Biochemist: The target is a methyltransferase domain protein from Bacillota, possibly just one domain of it: MIVNKISYKENAKILDIGVGSASLITKLAKSFTKASLVGIDYWGNDWEYSKQICETNAKYEGVADRIEFTQASASELPFSENEFDIVVSCLTFHEVKDEADKIKVLKEALRVLKKDGEFVFLDLFLDEKIFGKNDEFFNRISSLGISEIKVEKLEYIIKLTPILLHKKVLGNAMVIYGKK

The starting design is a 63-residue minibinder: MTEKEKEEAMEKFEEELSKYAKDDKSDRKNYKKIMEAMPKLQKDPELREEYEETFDLLEKLFR

The predicted pose of the binder on its target:
């Protein structure tokens, strides 16, 4: 689903914010065979072991030579402005604890994205306790210098059973995607 | 797994999700049980194919 929101571009530089165990970033590498990819996560106290798991998974999938993994916080990315052609993130922004204003986390992700670059963010954006009132949140997002923005509830993208639609599970999930 | 075993495993998995969702004070014990059930489900080729995106999302959500 996230991969399907991205236009194919040869030699793209792709950032995955919050790689976890590298499931999404390895799928991206397989779908975009000429891309170079960077994956970041905080991973917590045992981050070196978590990074090794990502590297092992990328080797198993045959894509390790095109992916670099780095420990970092999503609130302060160790990259230059306008560095990446594509920036993605999946269920990471809601977990960023060192920044209470999650719009600043989204702004940081967009900072490292090139002008006319593509982004795809899947997160619990409908959760008002995390991202604020929905209409205020979307108004703030629209003011971040984005040239094209689309929003889709997850339930319209994949089939979700009633329990998965619960707000404590995936009921607040939404995909926000477009171009800087 | 057989079709019956798949149905029972998915039913148990959704039951654990339901306990987590209904508990306003959701704790790590319920979260750990949900995560412990997923590897078994992900090993089945048919469940993996049908629910791949869902399992990936839940793994991130409950990490």
């Amino acid at each position: 689903m996230i991969v399907n929101k991205i236009s194919y571009k040869e030699n793209a530089k792709i950032l995955d914010i919050g790689v976890g165990s590298a499931s999404l970033i390895t799928k991206l590498a397989k779908s975009f065979t000429k891309a170079s990819l960077v994956g970041i996560d905080y991973w917590g106290n045992d981050w070196e072991y978590s990074k090794q798991i990502c590297e092992t998974n990328a080797k198993y999938e045959g894509v390790a030579d095109r992916i670099e993994f780095t420990q970092a916080s999503a609130s302060e990315l160790p990259f230059s402005e306008n560095e990446f052609d594509i920036v993605v993130s999946c269920l990471t922004f809601h977990e960023v604890k060192d920044e209470a204003d999650k719009i600043k986390v989204l702004k940081e992700a967009l900072r490292v994205l090139k002008k006319d670059g593509e982004f795809v963010f899947l997160d619990l954006f409908l959760d008002e306790k995390i991202f604020g009132k929905n209409d205020e949140f979307f108004n703030r997002i629209s003011s971040l210098g984005i040239s094209e923005i689309k929003v889709e509830k997850l339930e319209y993208i994949i089939k979700l059973t009633p329990i998965l639609l619960h707000k404590k599970v995936l009921g607040n999930a939404m995909v926000i995607y477009g171009k800087k | 797994m057989t079709e019956k075993e798949k149905e029972e495993a998915m039913e148990k998995f959704e039951e654990e999700l339901s306990k987590y969702a209904k508990d306003d004070k959701s704790d790590r014990k319920n979260y750990k049980k949900i995560m412990e059930a997923m590897p078994k489900l992900q090993k089945d080729p048919e469940l993996r194919e049908e629910y791949e995106e869902t399992f990936d999302l839940l793994e991130k959500l409950f990490r």

Where does it sit?

Structural biologist: The structures and binding changes here are all computed predictions, not observations. Binder helix 1 and the following loop lie against the target's Thr161, Ile163, His166 and Lys168. Helix 3 covers hydrophobic target residues, including Leu91, Leu164 and Leu170, and reaches the charged Lys27 and Asp41.

Biochemist: Is E14A+D56E tolerated without loss of affinity?

Structural biologist: No, predicted affinity falls, so the starting design remains the incumbent, our best so far. Binder Ala14 touches target Ile163 and Leu164 but loses glutamate's hydrogen bond to Thr161. Binder Glu56 keeps the salt bridge to target Lys27 but loses the hydrogen bond to Ser23. Either edit could be responsible.

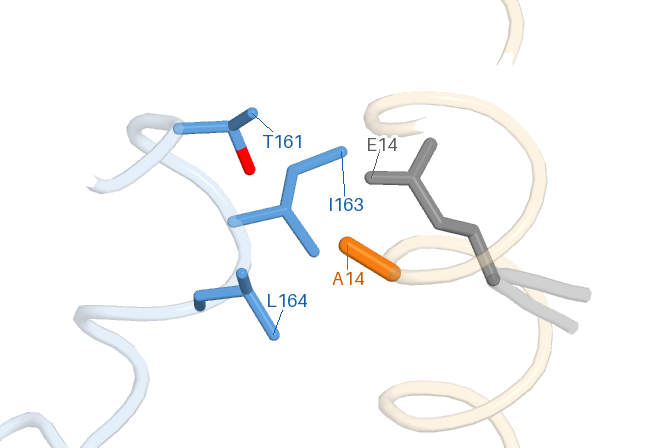
E14A beside target Thr161, Ile163 and Leu164, with the old side chain gray, the new one orange and target residues blue. Here and below, any dashes link polar atoms that lie close in one sampled model; the description keeps to bonds found in a majority of the models.

Biochemist: If we introduce A21Q+K60L, should the binder improve?

Structural biologist: No, expect a steep decline. Binder Gln21 adds contacts with target Ile163 and Val169. Binder Leu60 still rests against target Cys90 and Leu91, but cannot make lysine's hydrogen bonds to the Gly18 and Cys90 backbone. Binder Arg63 also trades its salt bridge with target Asp41 for a hydrogen bond to Thr92. The polar losses may outweigh the added packing.

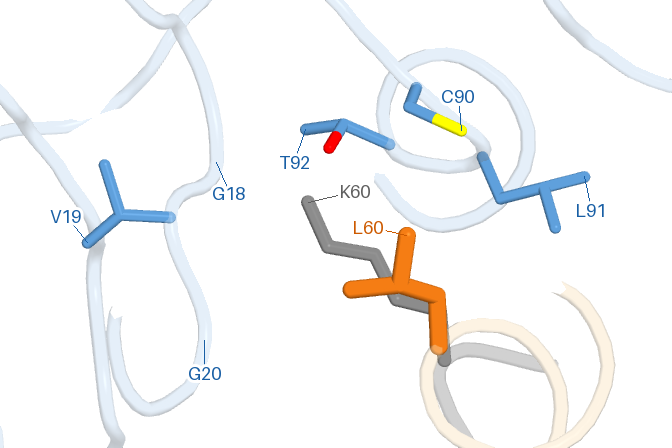
K60L with target Gly18, Cys90 and Leu91.

Biochemist: How would you categorise D56Q+L57I: enhancing, reducing or neutral?

Structural biologist: Neutral for predicted affinity, so the incumbent stays. Binder Gln56 gives up aspartate's bonds to target Ser23 and Lys27, while binder Ile57 keeps most of leucine's neighbours, losing target Leu122. Those contacts seem dispensable, unless the edits offset each other.

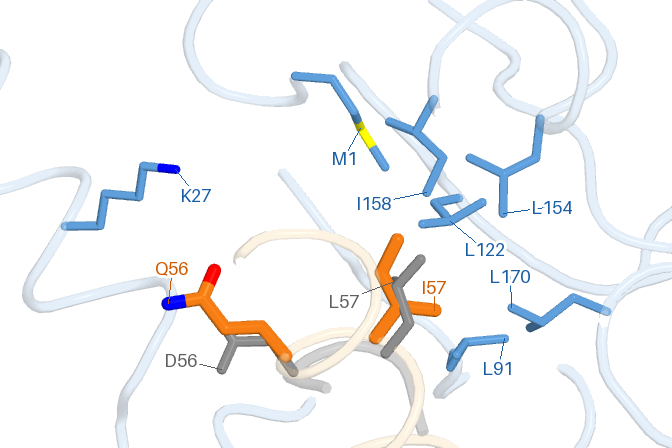
D56Q+L57I with target Met1, Lys27, Leu91 and Leu122.

Biochemist: With A21Y+E59Q, is binding tightened or loosened?

Structural biologist: Loosened, going by the prediction. Binder Tyr21 reaches beyond target His166 to Ile163, Lys168 and Val169, but binder Tyr20 and Asp23 lose their backbone hydrogen bonds to target Lys168. The bulky ring may disturb that stretch. Binder position 59 loses only a glancing contact with target Ser21.

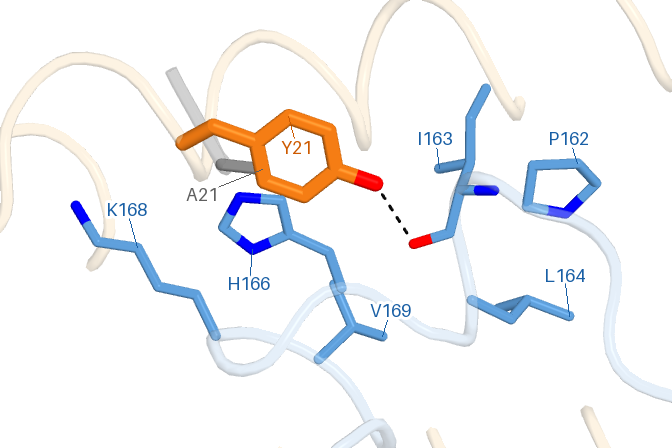
A21Y with target Ile163, His166, Lys168 and Val169.

Biochemist: Does L17P push affinity up or down?

Structural biologist: Sharply down, as modelled. Binder Leu17 lies against target Ile163, whereas the proline variant cannot be placed reliably on the target. Proline lacks the backbone hydrogen that a helix needs for its internal bonds, so it probably distorts helix 1.

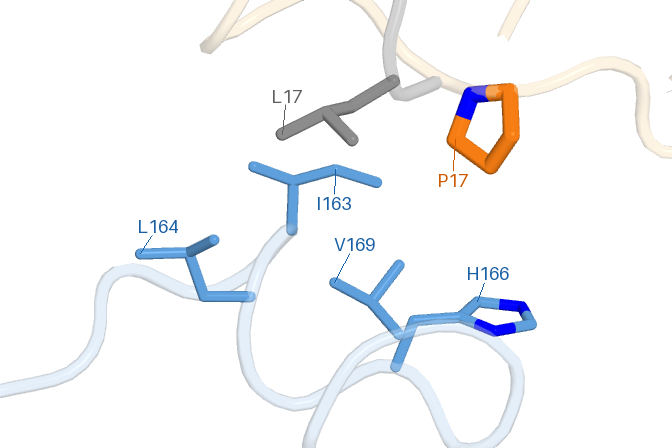
L17P laid onto the earlier design's pose, near target Ile163 and Leu164.

Biochemist: Is the D23A variant expected to keep, gain or lose binding?

Structural biologist: Expected to keep it, without displacing the incumbent. Binder residue 23 bonds to target Lys168 through its backbone, which alanine also offers, and that probably explains the tolerance. Binder Tyr20 loses its backbone bond to the same lysine at no evident cost.

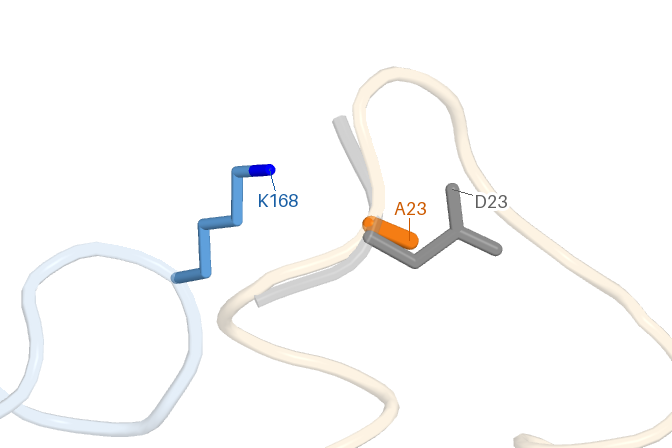
D23A beside target Lys168.

Biochemist: Can the binder take T54I without losing affinity?

Structural biologist: Yes, and predicted affinity even improves, making this the new incumbent. Binder Thr54 and Ile54 both contact target Leu164, but isoleucine replaces a hydroxyl with hydrocarbon, plausibly a better match for leucine. The gain comes although binder Leu57 loses contact with target Leu154.

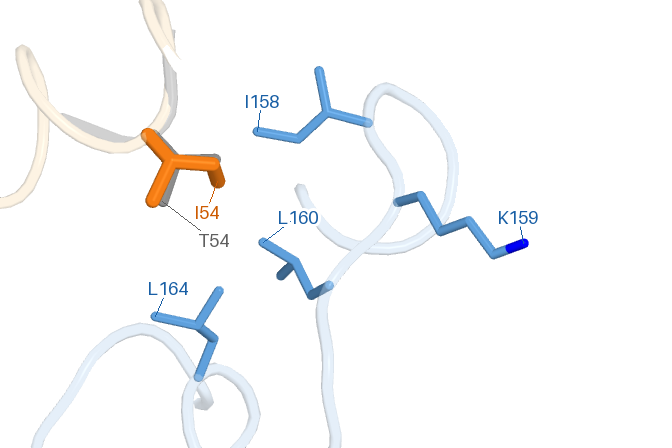
T54I with target Ile158, Leu160 and Leu164.

Biochemist: Should we expect an improvement from L57D?

Structural biologist: No, expect a large decline. Binder Leu57 nestles among target Met1, Leu91, Leu122 and Leu170; with aspartate, no dependable arrangement of the complex emerges. Burying a charge among those hydrophobic side chains is probably too costly.

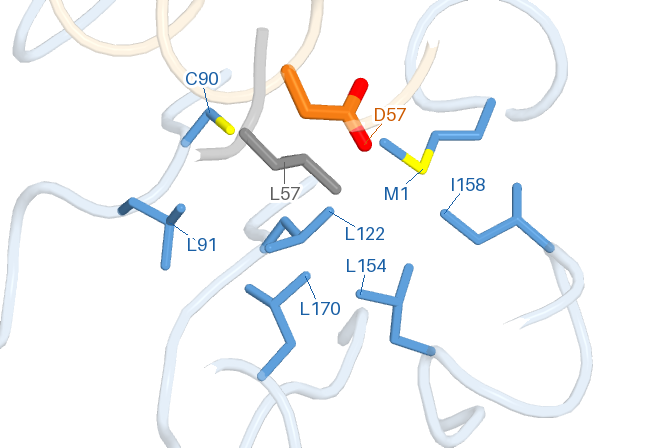
L57D laid onto the earlier design's pose, among target Met1, Leu91, Leu122 and Leu170.

Biochemist: Is A21V+E59K affinity-enhancing, affinity-reducing or neutral?

Structural biologist: Enhancing, by prediction, and both edits join T54I in the incumbent. Binder Val21 keeps alanine's contact with target His166, adds Ile163 and hydrogen-bonds through its backbone to Lys168, though binder Ser18 leaves target Ile163. Binder residue 59 has no lasting target contact before or after. Valine's compact fit is the more visible explanation, but the charge reversal could contribute.

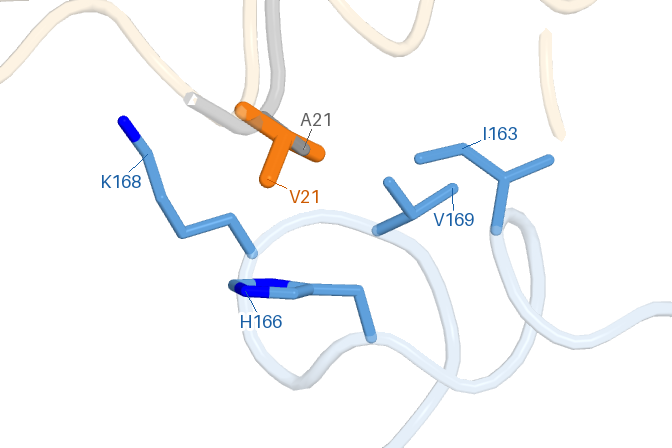
A21V with target Ile163, His166 and Lys168.

Biochemist: Does S26E+I54F tighten or loosen binding?

Structural biologist: It loosens predicted binding greatly. Binder Phe54 reaches target Ile158 and Leu160 as well as Leu164, but binder Leu58 comes away from target Leu170. Binder Glu26 loses serine's faint contact with target Lys168. The ring may be too large for helix 3 to settle, although the new loop charge could also matter.

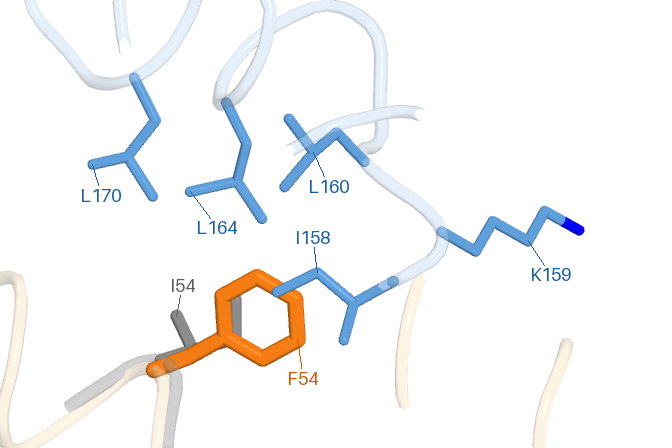
I54F with target Ile158, Leu160, Leu164 and Leu170.

Biochemist: Which way does E53D move affinity?

Structural biologist: Down, in the prediction. Binder Asp53 still touches target Met1 and gains a salt bridge with Lys27, but loses glutamate's hydrogen bond to the Met1 backbone. The charge is unchanged, so the longer reach seems to be what counts.

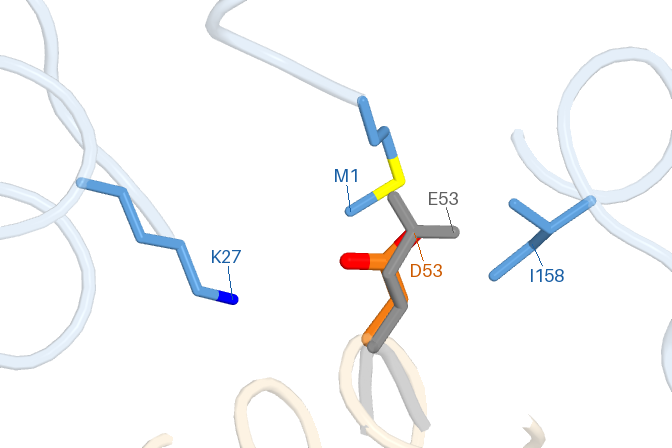
E53D with target Met1 and Lys27.

Biochemist: Should the R28L variant keep, gain or lose binding?

Structural biologist: It is expected to lose a great deal. Binder Arg28 only grazes target His94, Leu124 and Lys168, and leucine makes no persistent contact. Elsewhere some packing is gained, while binder Glu14 loses its hydrogen bond to target Thr161. The contacts do not readily explain so large a drop.

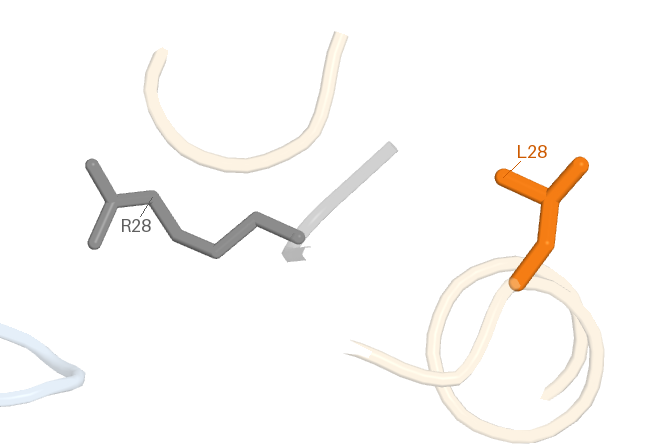
R28L, with the old binder laid onto the new pose and no target residue close enough to draw.

Biochemist: Is V21Y+K60I tolerated with affinity intact?

Structural biologist: No, predicted affinity drops heavily. Binder Tyr21 keeps target Ile163 but loses His166 and Lys168, and binder Tyr20 loses its hydrogen bonds with that lysine. Binder Ile60 touches target Leu91 without bonding to the Gly18 and Cys90 backbone. Both regions suffer, so neither edit can be singled out.

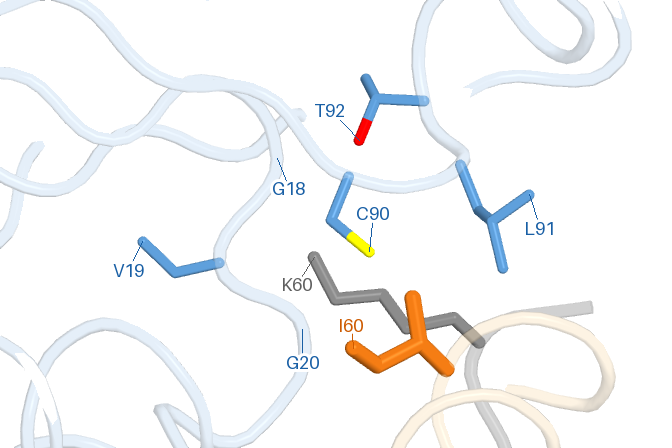
K60I with target Gly18, Cys90 and Leu91.

Biochemist: Would L41A+K60Q improve the binder?

Structural biologist: No, expect a decline. Binder Gln60 preserves the hydrogen bonds to the target's Gly18 and Cys90 backbone, but lacks lysine's charge. Binder residue 41, in helix 2, has no stable target contact either way, and binder Glu14 loses its bond to target Thr161. The missing charge or poorer packing within the binder could be the cause.

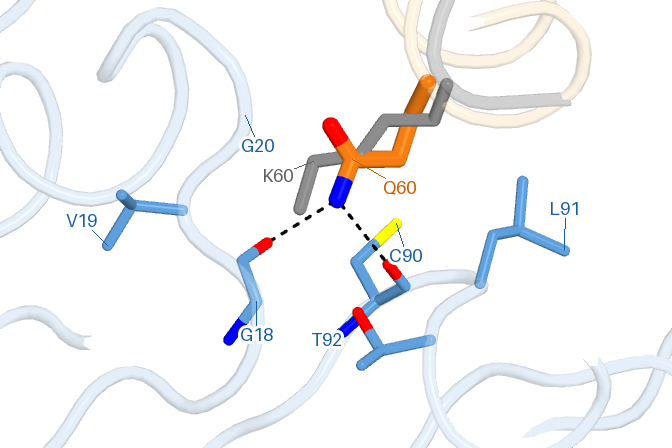
K60Q with target Gly18, Cys90 and Leu91.

Biochemist: Would you class K25G as enhancing, reducing or neutral?

Structural biologist: Affinity-reducing, as computed. Binder Lys25 has no sustained hold on the target, and glycine merely brushes target Lys168. However, binder Tyr20 loses its hydrogen bonds and packing with Lys168, despite new contacts earlier in helix 1. Glycine's flexibility may let the loop and adjoining helix shift.

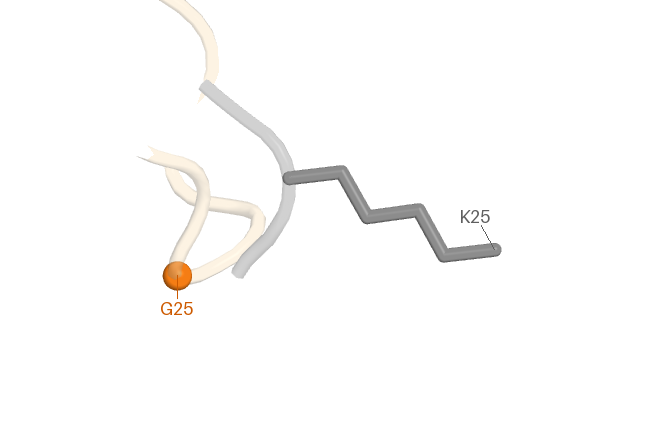
K25G, with the old binder laid onto the new pose and no target residue near enough to show.

Biochemist: With E14Y, is binding tighter or looser?

Structural biologist: Looser, by the look of the prediction. Binder Tyr14 lies against target Ile163 and Leu164 but forfeits glutamate's hydrogen bond and packing with Thr161. Alanine loses that bond too, suggesting that hydrophobic contact does not replace it.

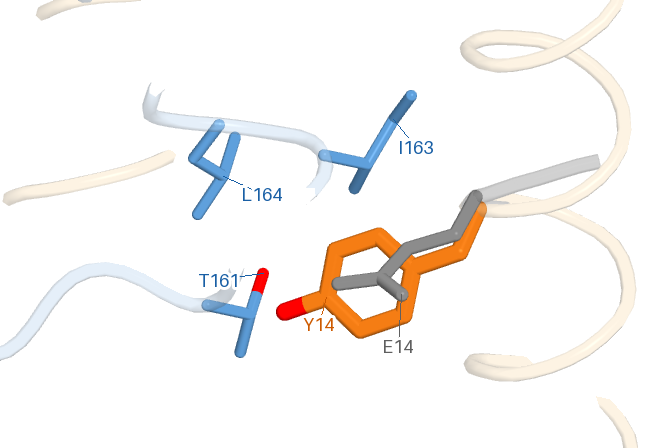
E14Y with target Thr161, Ile163 and Leu164.

Biochemist: Which design comes out best overall?

Structural biologist: The incumbent carrying A21V+T54I+E59K, which has a confidently modelled interface and is predicted to bind far better than the start: MTEKEKEEAMEKFEEELSKYVKDDKSDRKNYKKIMEAMPKLQKDPELREEYEEIFDLLKKLFR

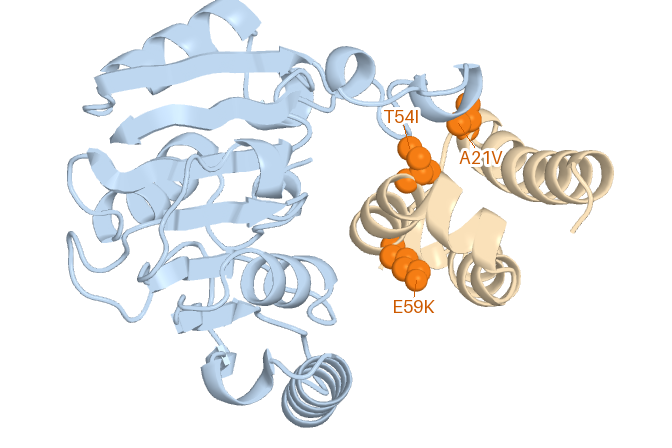
The final complex, with the target pale blue, the binder pale orange and side chains that differ from the start as orange spheres.

Biochemist: What does this target want from a binder?

Structural biologist: The predictions favor an aliphatic face on binder helix 3: Ile54 against target Leu164, Leu57 in the patch around target Leu91, Leu58 on target Leu164 and Leu170, and Leu61 on target Val169. On helix 1, they favor Leu17 and a compact Val21 against target Ile163.

Around that packing, they favor long polar binder side chains: Glu14 reaching target Thr161, Glu53 reaching the target's Met1 backbone, and Lys60 reaching its Gly18 and Cys90 backbone. The evidence at binder positions 21 and 60 comes only from paired edits. They also favor keeping binder Lys25 and Arg28, despite their scant target contact.

They disfavor proline at binder position 17, aspartate at 53 or 57 and, less certainly, aromatic rings at 21 or 54, where touching more of the target does not ensure a better design.